Nanobody design against a DinB-like domain-containing protein

Target, a DinB-like domain-containing protein from the Terrabacteria group: MSDLVAEQSRIADRTLTAVEELLRTIDDGDLHVADPGGGWTGATVVSHMTLAGLLWVADIARLQADPELDFFYREEIGHDTIGAIPPTAAEAADKIASLRRTMVSTMPNHTPEILERSVEITTLGRMTVAEWLPIIVGHVVHHRDQLHAVLKSRGKLPERFEVPEGHTGEDA

Starting nanobody and first reference, numbered sequentially along the chain: EVQLVESGGGLVQPGRSLTLSCAASGFKIKSAIFGWYRQAPGKQRELVAAISSYYTYYADSVKGRFTISRDNAKNSIYLQMNSLRPEDTALYYCAALDFDSFKAYWGQGTQVTVSS

Folding the sequences together gives this model.
């Protein structure tokens, strides 16, 4: 596994572990508290990030199965695409734990040959899988930060989960 | 209107240094992943370095010589290029993926030529 893949795997693993721990700490009411400005609840954030992550897992499997594949339709996975809404914090945590295991177990499939594959991804343009992988992990980190912001804006983010400005998953 | 504007390219001798700058407008860089890419004549475009709030990445060909950095207050990204080699000659592009809009943006490129 290349240094790139190993670093991205560690970031995804640590990020999603922290998200799961947070979700097992809050109650169902906290999960569903609406943003005062009418934005997403924590439940909606969890739904969106798990959908995007699972679609990425499917994309890697498709690349392995089809050496001619060079195009992913991702217009429908814009920032507004939402999957199933977890009704409880425990179910939200279970979704994140499952996503974490699946994303981490998919990382070894990034062989040198897969990493060099070029794909056109709608709305984002043409890139290699090596360029795509940090984008997907970055999407997970972005939505971890969004979940923190949603909970903090409502006074529901426990102090031990606050992340210093500029923090990455690697320094915990 | 979103724009990425590169600057700092030029002609330099091998072993010298250059700093590339990328000024972003129309979105905030804290919500984005940035990449510096390069394309030499007749070659495929390659990712040279990337930066976000959570990681940095360097291609093996530039590790230890190039440093990517960001300044959120100036909404700008930089590439410090040290110990330049003739094979670093390329058109260098700044690119960004803004997670808020989920769109990718590209600059026009700035030429770096390393020649004695």
């Amino acid at each position: 596994m290349s240094d790139l893949v190993a670093e991205q795997s560690r970031i995804a693993d640590r990020t999603l572990t922290a998200v799961e721990e947070l979700l097992r700490t809050i109650d169902d009411g906290d999960l569903h508290v609406a943003d005062p400005g009418g934005g997403w609840t924590g439940a909606t954030v969890v739904s969106h990030m798990t959908l995007a992550g699972l679609l990425w897992v499917a994309d890697i499997a498709r690349l392995q199965a089809d050496p001619e594949l060079d195009f992913f339709y991702r217009e429908e996975i814009g920032h507004d695409t939402i999957g199933a809404i977890p009704p409880t914090a425990a179910e939200a945590a279970d979704k994140i734990a499952s996503l974490r295991r699946t994303m981490v177990s998919t990382m070894p499939n990034h062989t040198p040959e897969i990493l060099e594959r070029s794909v056109e991804i709608t709305t984002l343009g043409r890139m290699t899988v090596a360029e795509w992988l940090p984008i997907i992990v970055g999407h997970v980190v972005h939505h971890r930060d969004q979940l923190h912001a949603v909970l903090k804006s409502r006074g529901k983010l426990p102090e031990r989960f606050e992340v210093p400005e500029g923090h990455t998953g690697e320094d915990a | 209107e979103v724009q990425l504007v590169e600057s700092g390219g030029g002609l330099v001798q091998p072993g010298r240094s250059l700093t590339l700058s990328c000024a972003a407008s129309g979105f905030k860089i804290k919500s984005a992943i940035f990449g510096w890419y390069r394309q030499a004549p007749g070659k495929q475009r390659e990712l040279v370095a990337a930066i976000s709030s959570y990681y940095t990445y360097y291609a093996d060909s530039v590790k230890g010589r190039f440093t990517i950095s960001r300044d959120n207050a100036k909404n700008s990204i930089y590439l410090q290029m040290n110990s330049l080699r003739p094979e670093d000659t390329a058109l260098y592009y700044c690119a960004a993926l803004d997670f808020d809009s989920f769109k990718a943006y590209w600059g026009q490129g700035t030429q770096v030529t390393v020649s004695s």

All structures and effects on binding here are computational predictions, not measurements.

1. In complex with the target, the variant with Ser53 to Leu and Asp100 to Met is predicted to lose much of its affinity. In the reference, binder Ser53 in CDR2 only grazes target Asp145 and the Gly166 to Thr168 stretch, while Asp100 in CDR3 grazes target His79 and His142. The variant cannot be placed reliably, and these light contacts do not explain the loss. The reference stays.

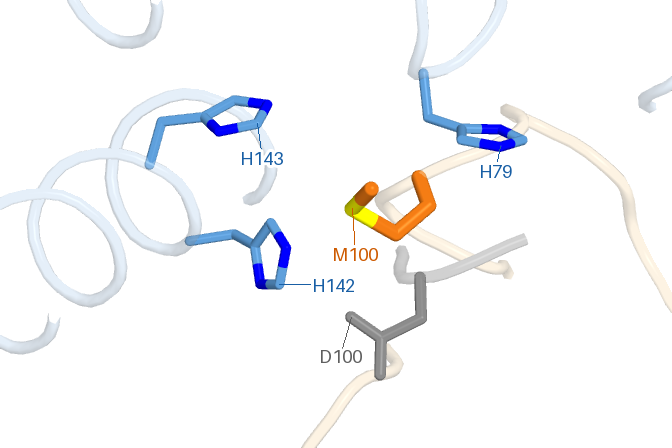
Asp100 to Met, laid onto the reference pose near target His79, His142 and His143, with the old side chain gray, the new one orange and target residues blue. The close-ups each come from a single predicted structure, whose polar contacts are dashed; a bond that most other predictions lack is treated as absent in the text.

2. For this binder, Ile33 to Tyr with Phe99 to Lys is predicted to hinder binding severely. Binder Ile33 in CDR1 lightly touches target Pro134 and Ile135, and Phe99 in CDR3 rests against the target helix at Gly138, His139 and His142. No dependable pose emerges for the variant. Trading a packed ring for a flexible, charged chain may be costly, but the two mutations are not separated. Neither is kept.

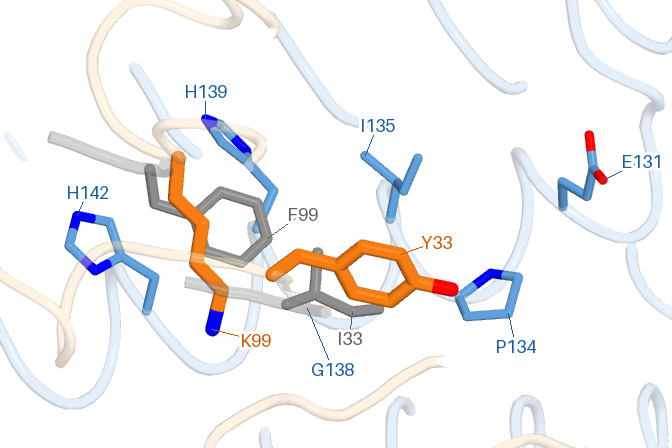
Phe99 to Lys and Ile33 to Tyr, with target Pro134, Ile135, Gly138, His139 and His142.

3. Once Tyr54 to Trp and Phe99 to Ser are introduced, the modelled binder is neither tighter nor weaker. Binder Tyr54 in CDR2 packs against target Ile11, Val137, Gly138 and Val141 and hydrogen-bonds to the backbone of Pro134 and Gly138. Trp54 only brushes target Val141 and Gly166, and Ser99 hardly reaches target His139. Binder Phe102 gains packing with target Ile135 and Ile136, which may compensate. The reference is unchanged.

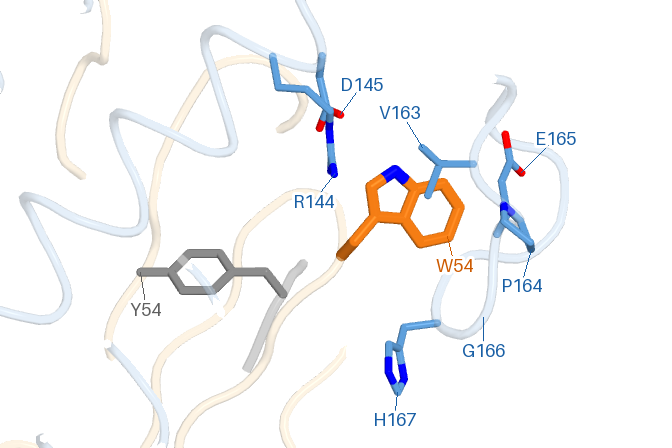
Tyr54 to Trp, with target Arg144, Asp145 and Val163 through His167.

4. Ser53 to Pro with Tyr55 to Trp is expected to weaken binding. Binder Tyr55 in CDR2 sits against target Ile11 and Pro134, whereas the variant's placement is uncertain. Proline may restrict the loop, or the larger indole may fit poorly. Both mutations are dropped.

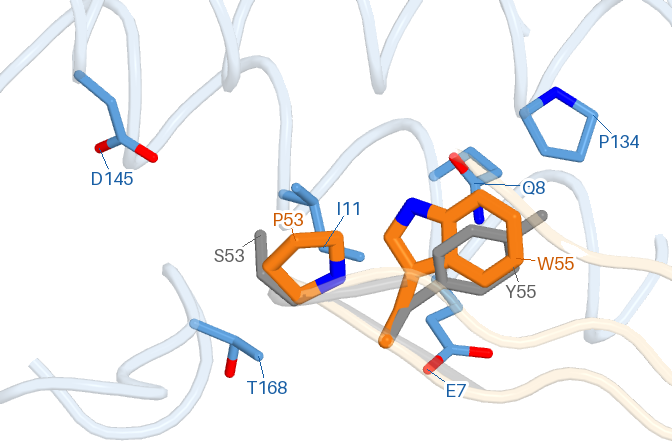
Tyr55 to Trp and Ser53 to Pro, laid onto the reference pose near target Gln8, Ile11, Pro134 and Asp145.

5. Prediction for Tyr54 to Phe with Asp100 to Ile: affinity-reducing. Binder Phe54 still meets target Ile11 and Gly138 and adds Thr168, but the hydrogen bonds to the target backbone disappear along with the hydroxyl. Binder Ile100 gains packing with target His142, and binder Ile33 with target Ile135, while Phe99 loses target His139. The added nonpolar contact apparently does not cover the losses, and the reference stands.

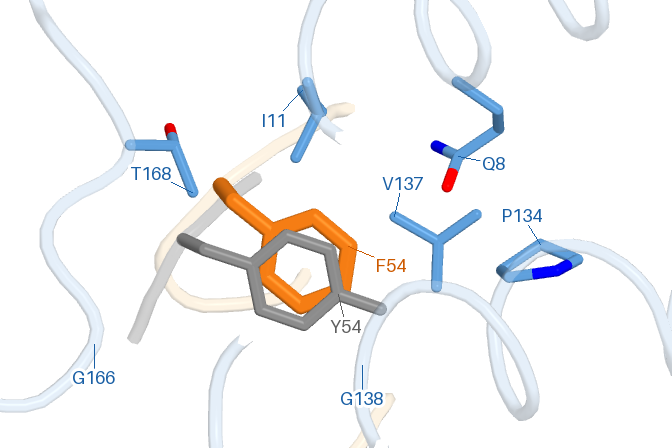
Tyr54 to Phe, with target Ile11, Pro134, Gly138 and Thr168.

6. The variant with Ser53 to Asp and Tyr54 to Phe has reduced computed affinity for the target. Its pose is too uncertain to assign contacts. Judging from the reference, it puts a negative charge near target Asp145 and again removes the hydroxyl of binder Tyr54, either of which could hurt. It is set aside.

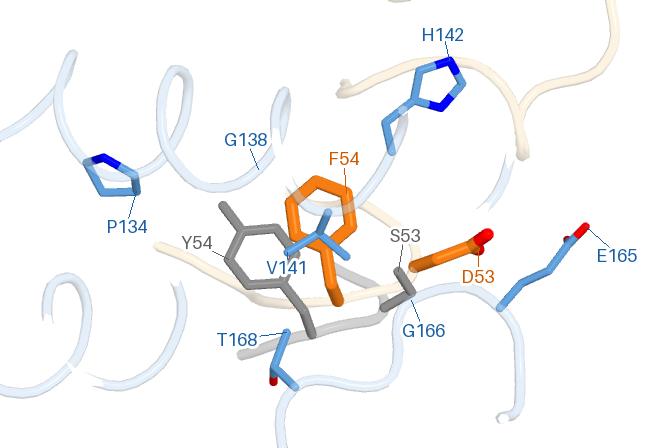
Tyr54 to Phe and Ser53 to Asp, with target Pro134, Gly138, Val141 and Gly166.

7. For this binder, Tyr55 to Gly with Phe102 to Glu greatly hinders predicted binding. The reference has Tyr55 against target Ile11 and Pro134, and CDR3 Phe102 against target Leu124 and His139. The variant finds no convincing pose, plausibly because aromatic packing is stripped from two loops at once. Neither mutation goes forward.

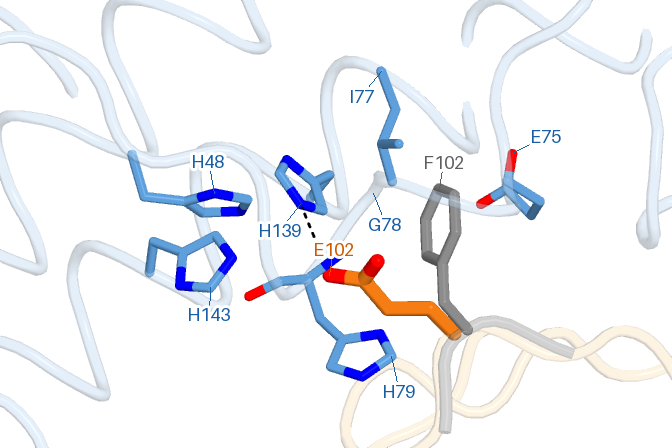
Phe102 to Glu, with target His48, Glu75, His79, His139 and His143.

8. Once Ser53 to Asn and Tyr54 to Asp are introduced, the binder is predicted to hold about as tightly as before. Binder Asn53, like serine, only skims target Asp145. Asp54 gives up most of the tyrosine's contacts, keeps target Val141 and forms a salt bridge with target Arg144. It also lies near the like charge of target Asp145, which may offset that gain. The starting design remains the reference.

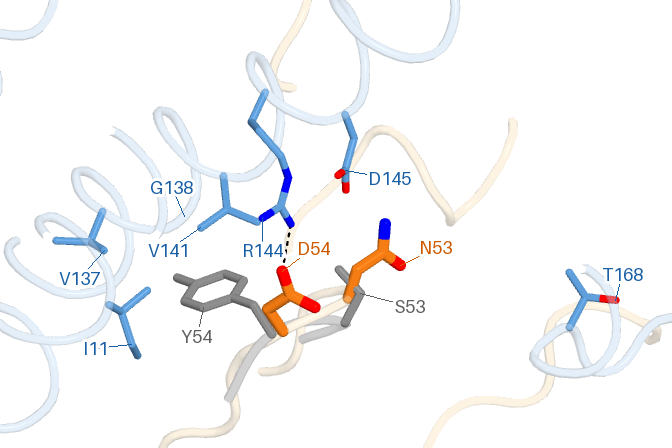
Tyr54 to Asp and Ser53 to Asn, with target Val141, Arg144 and Asp145.

9. Tyr54 to Asp with Lys103 to Arg is expected to improve binding. The pose shifts, and binder Asp54 pairs with target Arg144 and packs against Val163. In CDR3, Arg103 settles against target Thr123, which lysine only brushed. Binder Ser53 gains a hydrogen bond to target Asp145, Tyr55 reaches target Val141, and Lys63 forms a salt bridge with target Glu7. Variant 8 also has Asp54, so the difference may lie in keeping Ser53, adding Arg103, or both. This variant becomes the reference.

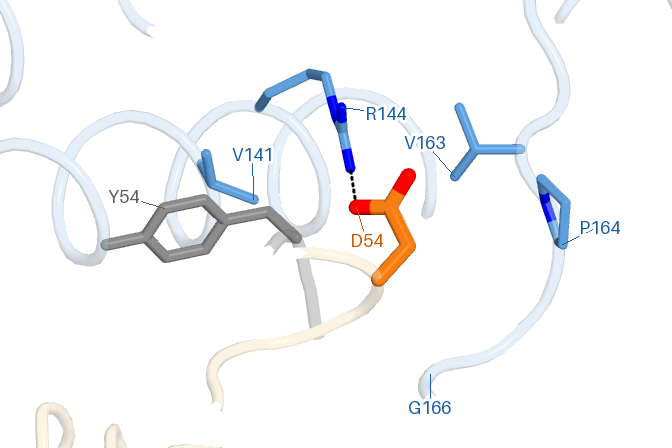
Tyr54 to Asp, with the old binder laid onto the new pose near target Val141, Arg144 and Val163.

10. Prediction for Ser53 to Leu with Tyr55 to Leu: strongly affinity-reducing. In the reference, Ser53 hydrogen-bonds to target Asp145, while Tyr55 hydrogen-bonds to target Gln8 and packs against Gln8, Ile11, Gly138 and Val141. Leucine side chains can supply neither bond, which may be why the variant has no reliable pose. The reference is retained.

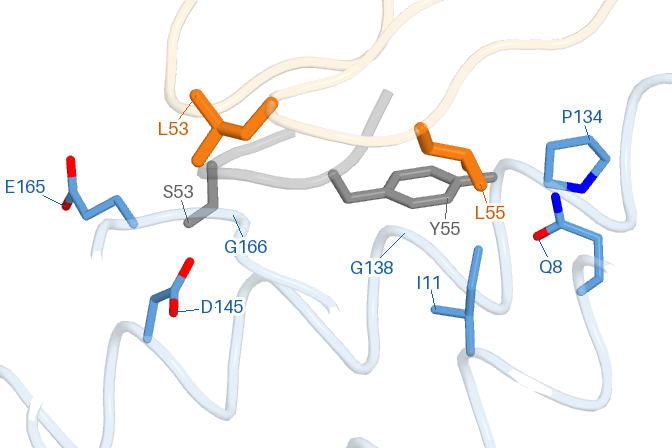
Tyr55 to Leu and Ser53 to Leu, with target Gln8, Ile11, Gly138 and Asp145.

11. In complex with the target, the variant with Ile51 to His and Ser52 to Val gains predicted affinity. In CDR2, Ser52 only skirts target Gly138, Val141 and His142, whereas Val52 packs against Gly138 and Val141. A small, branched nonpolar group plausibly suits the helix surface left open by glycine. Binder His51 makes less contact with target His167 than isoleucine does, so valine looks the likelier contributor, though it is not tested alone. Both mutations enter the reference.

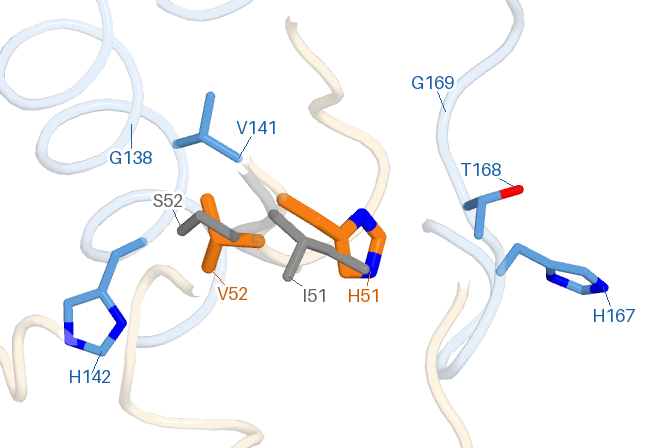
Ser52 to Val and Ile51 to His, with target Gly138, Val141, His142 and His167.

12. For this binder, Ser53 to Met with Asp100 to Ser is computed to hinder binding. Met53 exchanges serine's hydrogen bonds to target Arg144 and Asp145 for packing against Gly138, Val141, His142 and Gly166. Binder position 100 loses its backbone hydrogen bond to target His79. The pose moves, and Asp54 trades its salt bridge with target Arg144 for a backbone bond to Gly166. The new contacts seem a poor substitute for that polar network, and the variant is dropped.

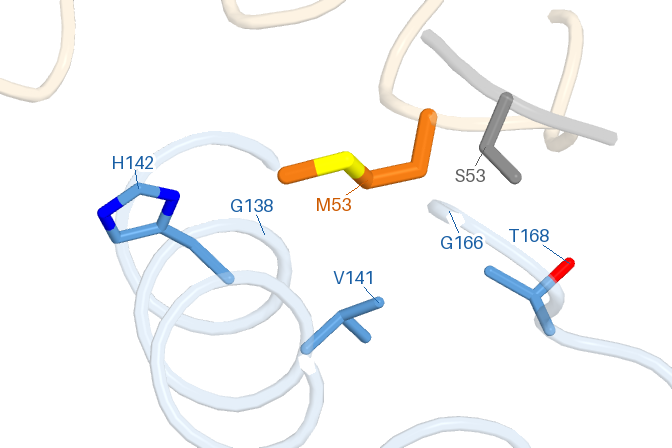
Ser53 to Met, with the old binder laid onto the new pose near target Gly138, Val141, His142 and Gly166.

13. Once Ser31 to Asp and Phe102 to Leu are introduced, modelled binding becomes far weaker. Binder Leu102 keeps the backbone hydrogen bond to target Thr123 and the contact with Gly78, but lacks the ring's packing against target Arg74 and Leu124. In CDR1, position 31 loses a faint contact with target His142, and Lys30 loses its salt bridge to target Glu165. Either loop could be responsible. The reference stays.

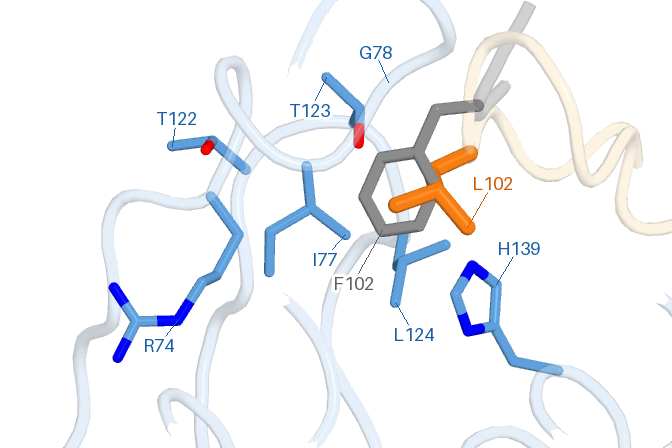
Phe102 to Leu, with target Arg74, Gly78, Thr123 and Leu124.

14. Ile33 to Tyr with Phe34 to Leu is expected to strengthen binding. Binder Tyr33 lies against target Pro134 and Ile135, a nonpolar patch that isoleucine scarcely reaches. Position 34 has no lasting target contact before or after, so any effect there is probably indirect. Binder Gln44 gains packing with target Thr128, and Tyr57 with target Glu7. Binder Tyr55 loses packing with target Gln8 and Gly138, and the Lys63 salt bridge goes. Tyr33 also appears in variant 2, which suggests Lys99 was the liability there, although the background differs. Both mutations join the reference.

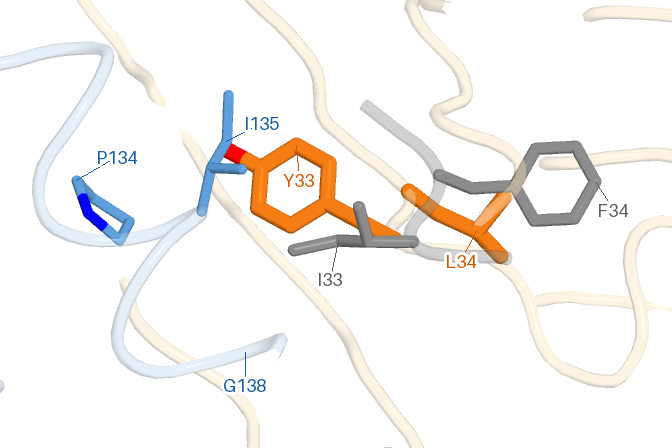
Ile33 to Tyr and Phe34 to Leu, with target Pro134, Ile135 and Gly138.

15. Prediction for Tyr55 to Lys with Phe102 to Leu: sharply affinity-reducing. Binder Lys55 forms salt bridges with target Glu7 and Glu170 but gives up tyrosine's hold on Gln8 and Ile11. Leu102 meets target Gly78 in place of Thr123 and Leu124. As the pose shifts, binder Tyr33, Tyr37 and Gln44 also lose packing contacts. The new charge pairs apparently cannot make up for the two rings, and neither mutation is kept.

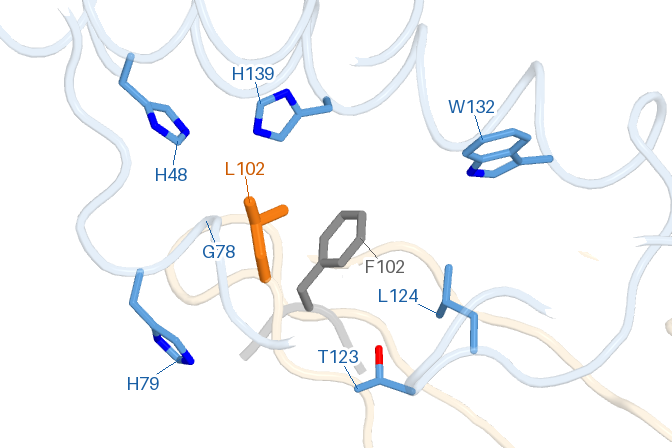
Phe102 to Leu, with target Gly78, Thr123, Leu124 and His139.

16. The variant with Tyr33 to Met and Ser53 to His has much lower computed affinity for the target. Binder Met33 retains target Pro134 and Ile135 and adds Gly138. His53 hydrogen-bonds to target His142, Asp145 and, through its backbone, Gly166, but lacks serine's bond to Arg144. Binder Val52 loses target Val141, and Tyr57 loses target Glu7. With so much also gained, the contacts do not readily explain the size of the drop. The reference holds.

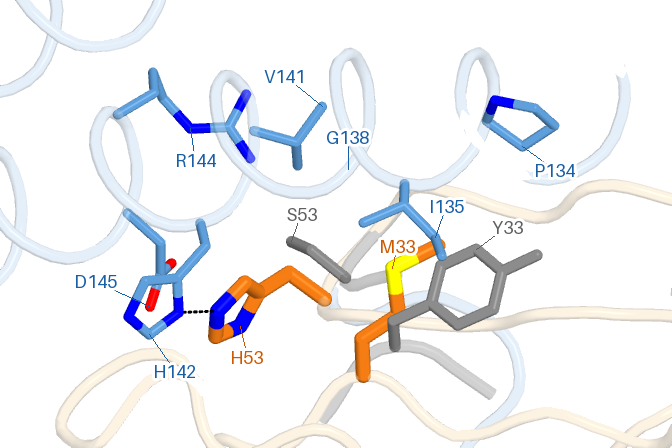
Ser53 to His and Tyr33 to Met, with target Pro134, Ile135, His142, Arg144 and Asp145.

17. For this binder, His51 to Gln with Asp100 to Gly is predicted to be roughly binding-neutral. Gln51 gives up a marginal contact with target His167, and Gly100 brushes target His79 just as aspartate does. Binder Tyr55 loses its hydrogen bond to target Gln8 without evident net cost. Neither replaced side chain seems to carry much of the interface. The reference keeps His51 and Asp100.

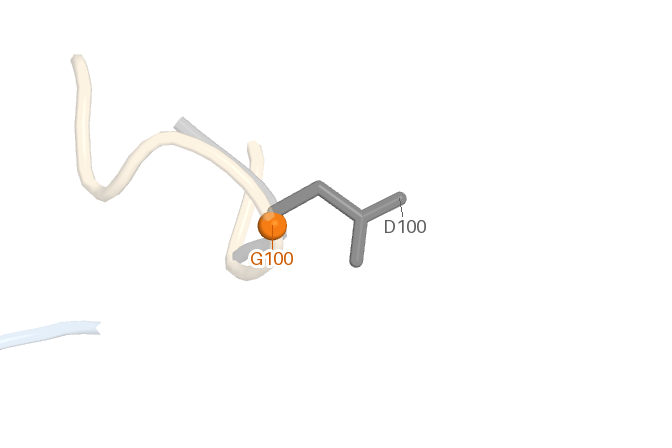
Asp100 to Gly, with no target residue near enough to be drawn.

18. Tyr33 to Thr with Leu97 to Tyr is expected to weaken binding. The short Thr33 only grazes target Pro134 and Gly138, giving up the ring's packing with Pro134 and Ile135. In CDR3, Tyr97 meets target Leu124 and Ile135, as leucine already does. Binder Tyr55 swaps its bond to target Gln8 for contacts with Arg14 and Thr15, and framework Gln44 and Arg45 lose target Thr128 and Arg126. Lost packing at 33 or added bulk at 97 could be the cause. The variant is not adopted.

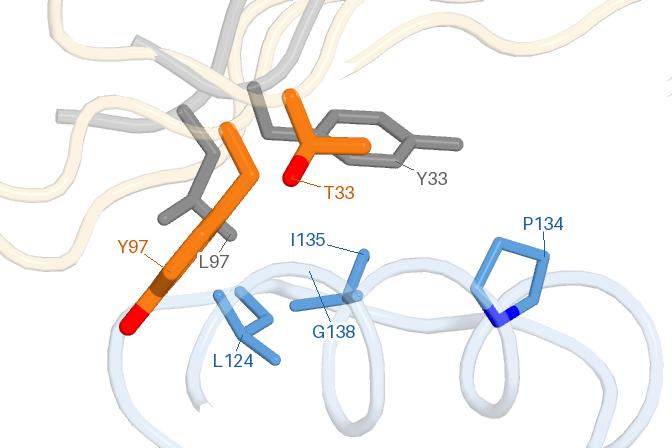
Leu97 to Tyr and Tyr33 to Thr, with target Leu124, Pro134, Ile135 and Gly138.

The best design is variant 14, which is predicted to bind far better than the start, with a confidently modelled interface. It carries Ile33 to Tyr, Phe34 to Leu, Ile51 to His, Ser52 to Val, Tyr54 to Asp and Lys103 to Arg.

Final sequence: EVQLVESGGGLVQPGRSLTLSCAASGFKIKSAYLGWYRQAPGKQRELVAAHVSDYTYYADSVKGRFTISRDNAKNSIYLQMNSLRPEDTALYYCAALDFDSFRAYWGQGTQVTVSS

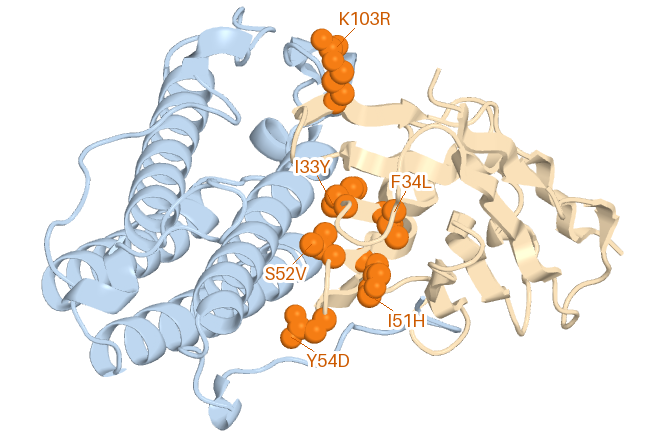
The final complex, with the target pale blue, the binder pale orange and side chains that differ from the start as orange spheres.

For this target, the predictions favor nonpolar coverage of the helix from Pro134 to His142. Binder Tyr33 covers target Pro134 and Ile135, compact Val52 fits against target Gly138 and Val141, and Phe99 lies over target Gly138, His139 and His142. Beside that patch they favor polar partners: a small Ser53 that hydrogen-bonds to target Arg144 and Asp145, and an acidic Asp54 paired with Arg144.

On one flank, the favored design sets binder Tyr55 and Tyr57 against the target's N-terminal helix. On the other, binder Leu97, Phe102 and Ala104 surround target Leu124, while Arg103 and the CDR3 backbone hold target Thr123. Framework Tyr37, Gln44, Arg45 and Leu47 extend the interface over target Arg126, Thr128, Glu131 and Pro134.

The predictions disfavor variants with bulky residues, proline or aspartate at binder position 53, and those replacing Tyr55, Phe102 or, once present, Tyr33, even when new contacts appear. Positions 51 and 100 look more tolerant. Because every variant changes two residues, each single-position preference remains an inference.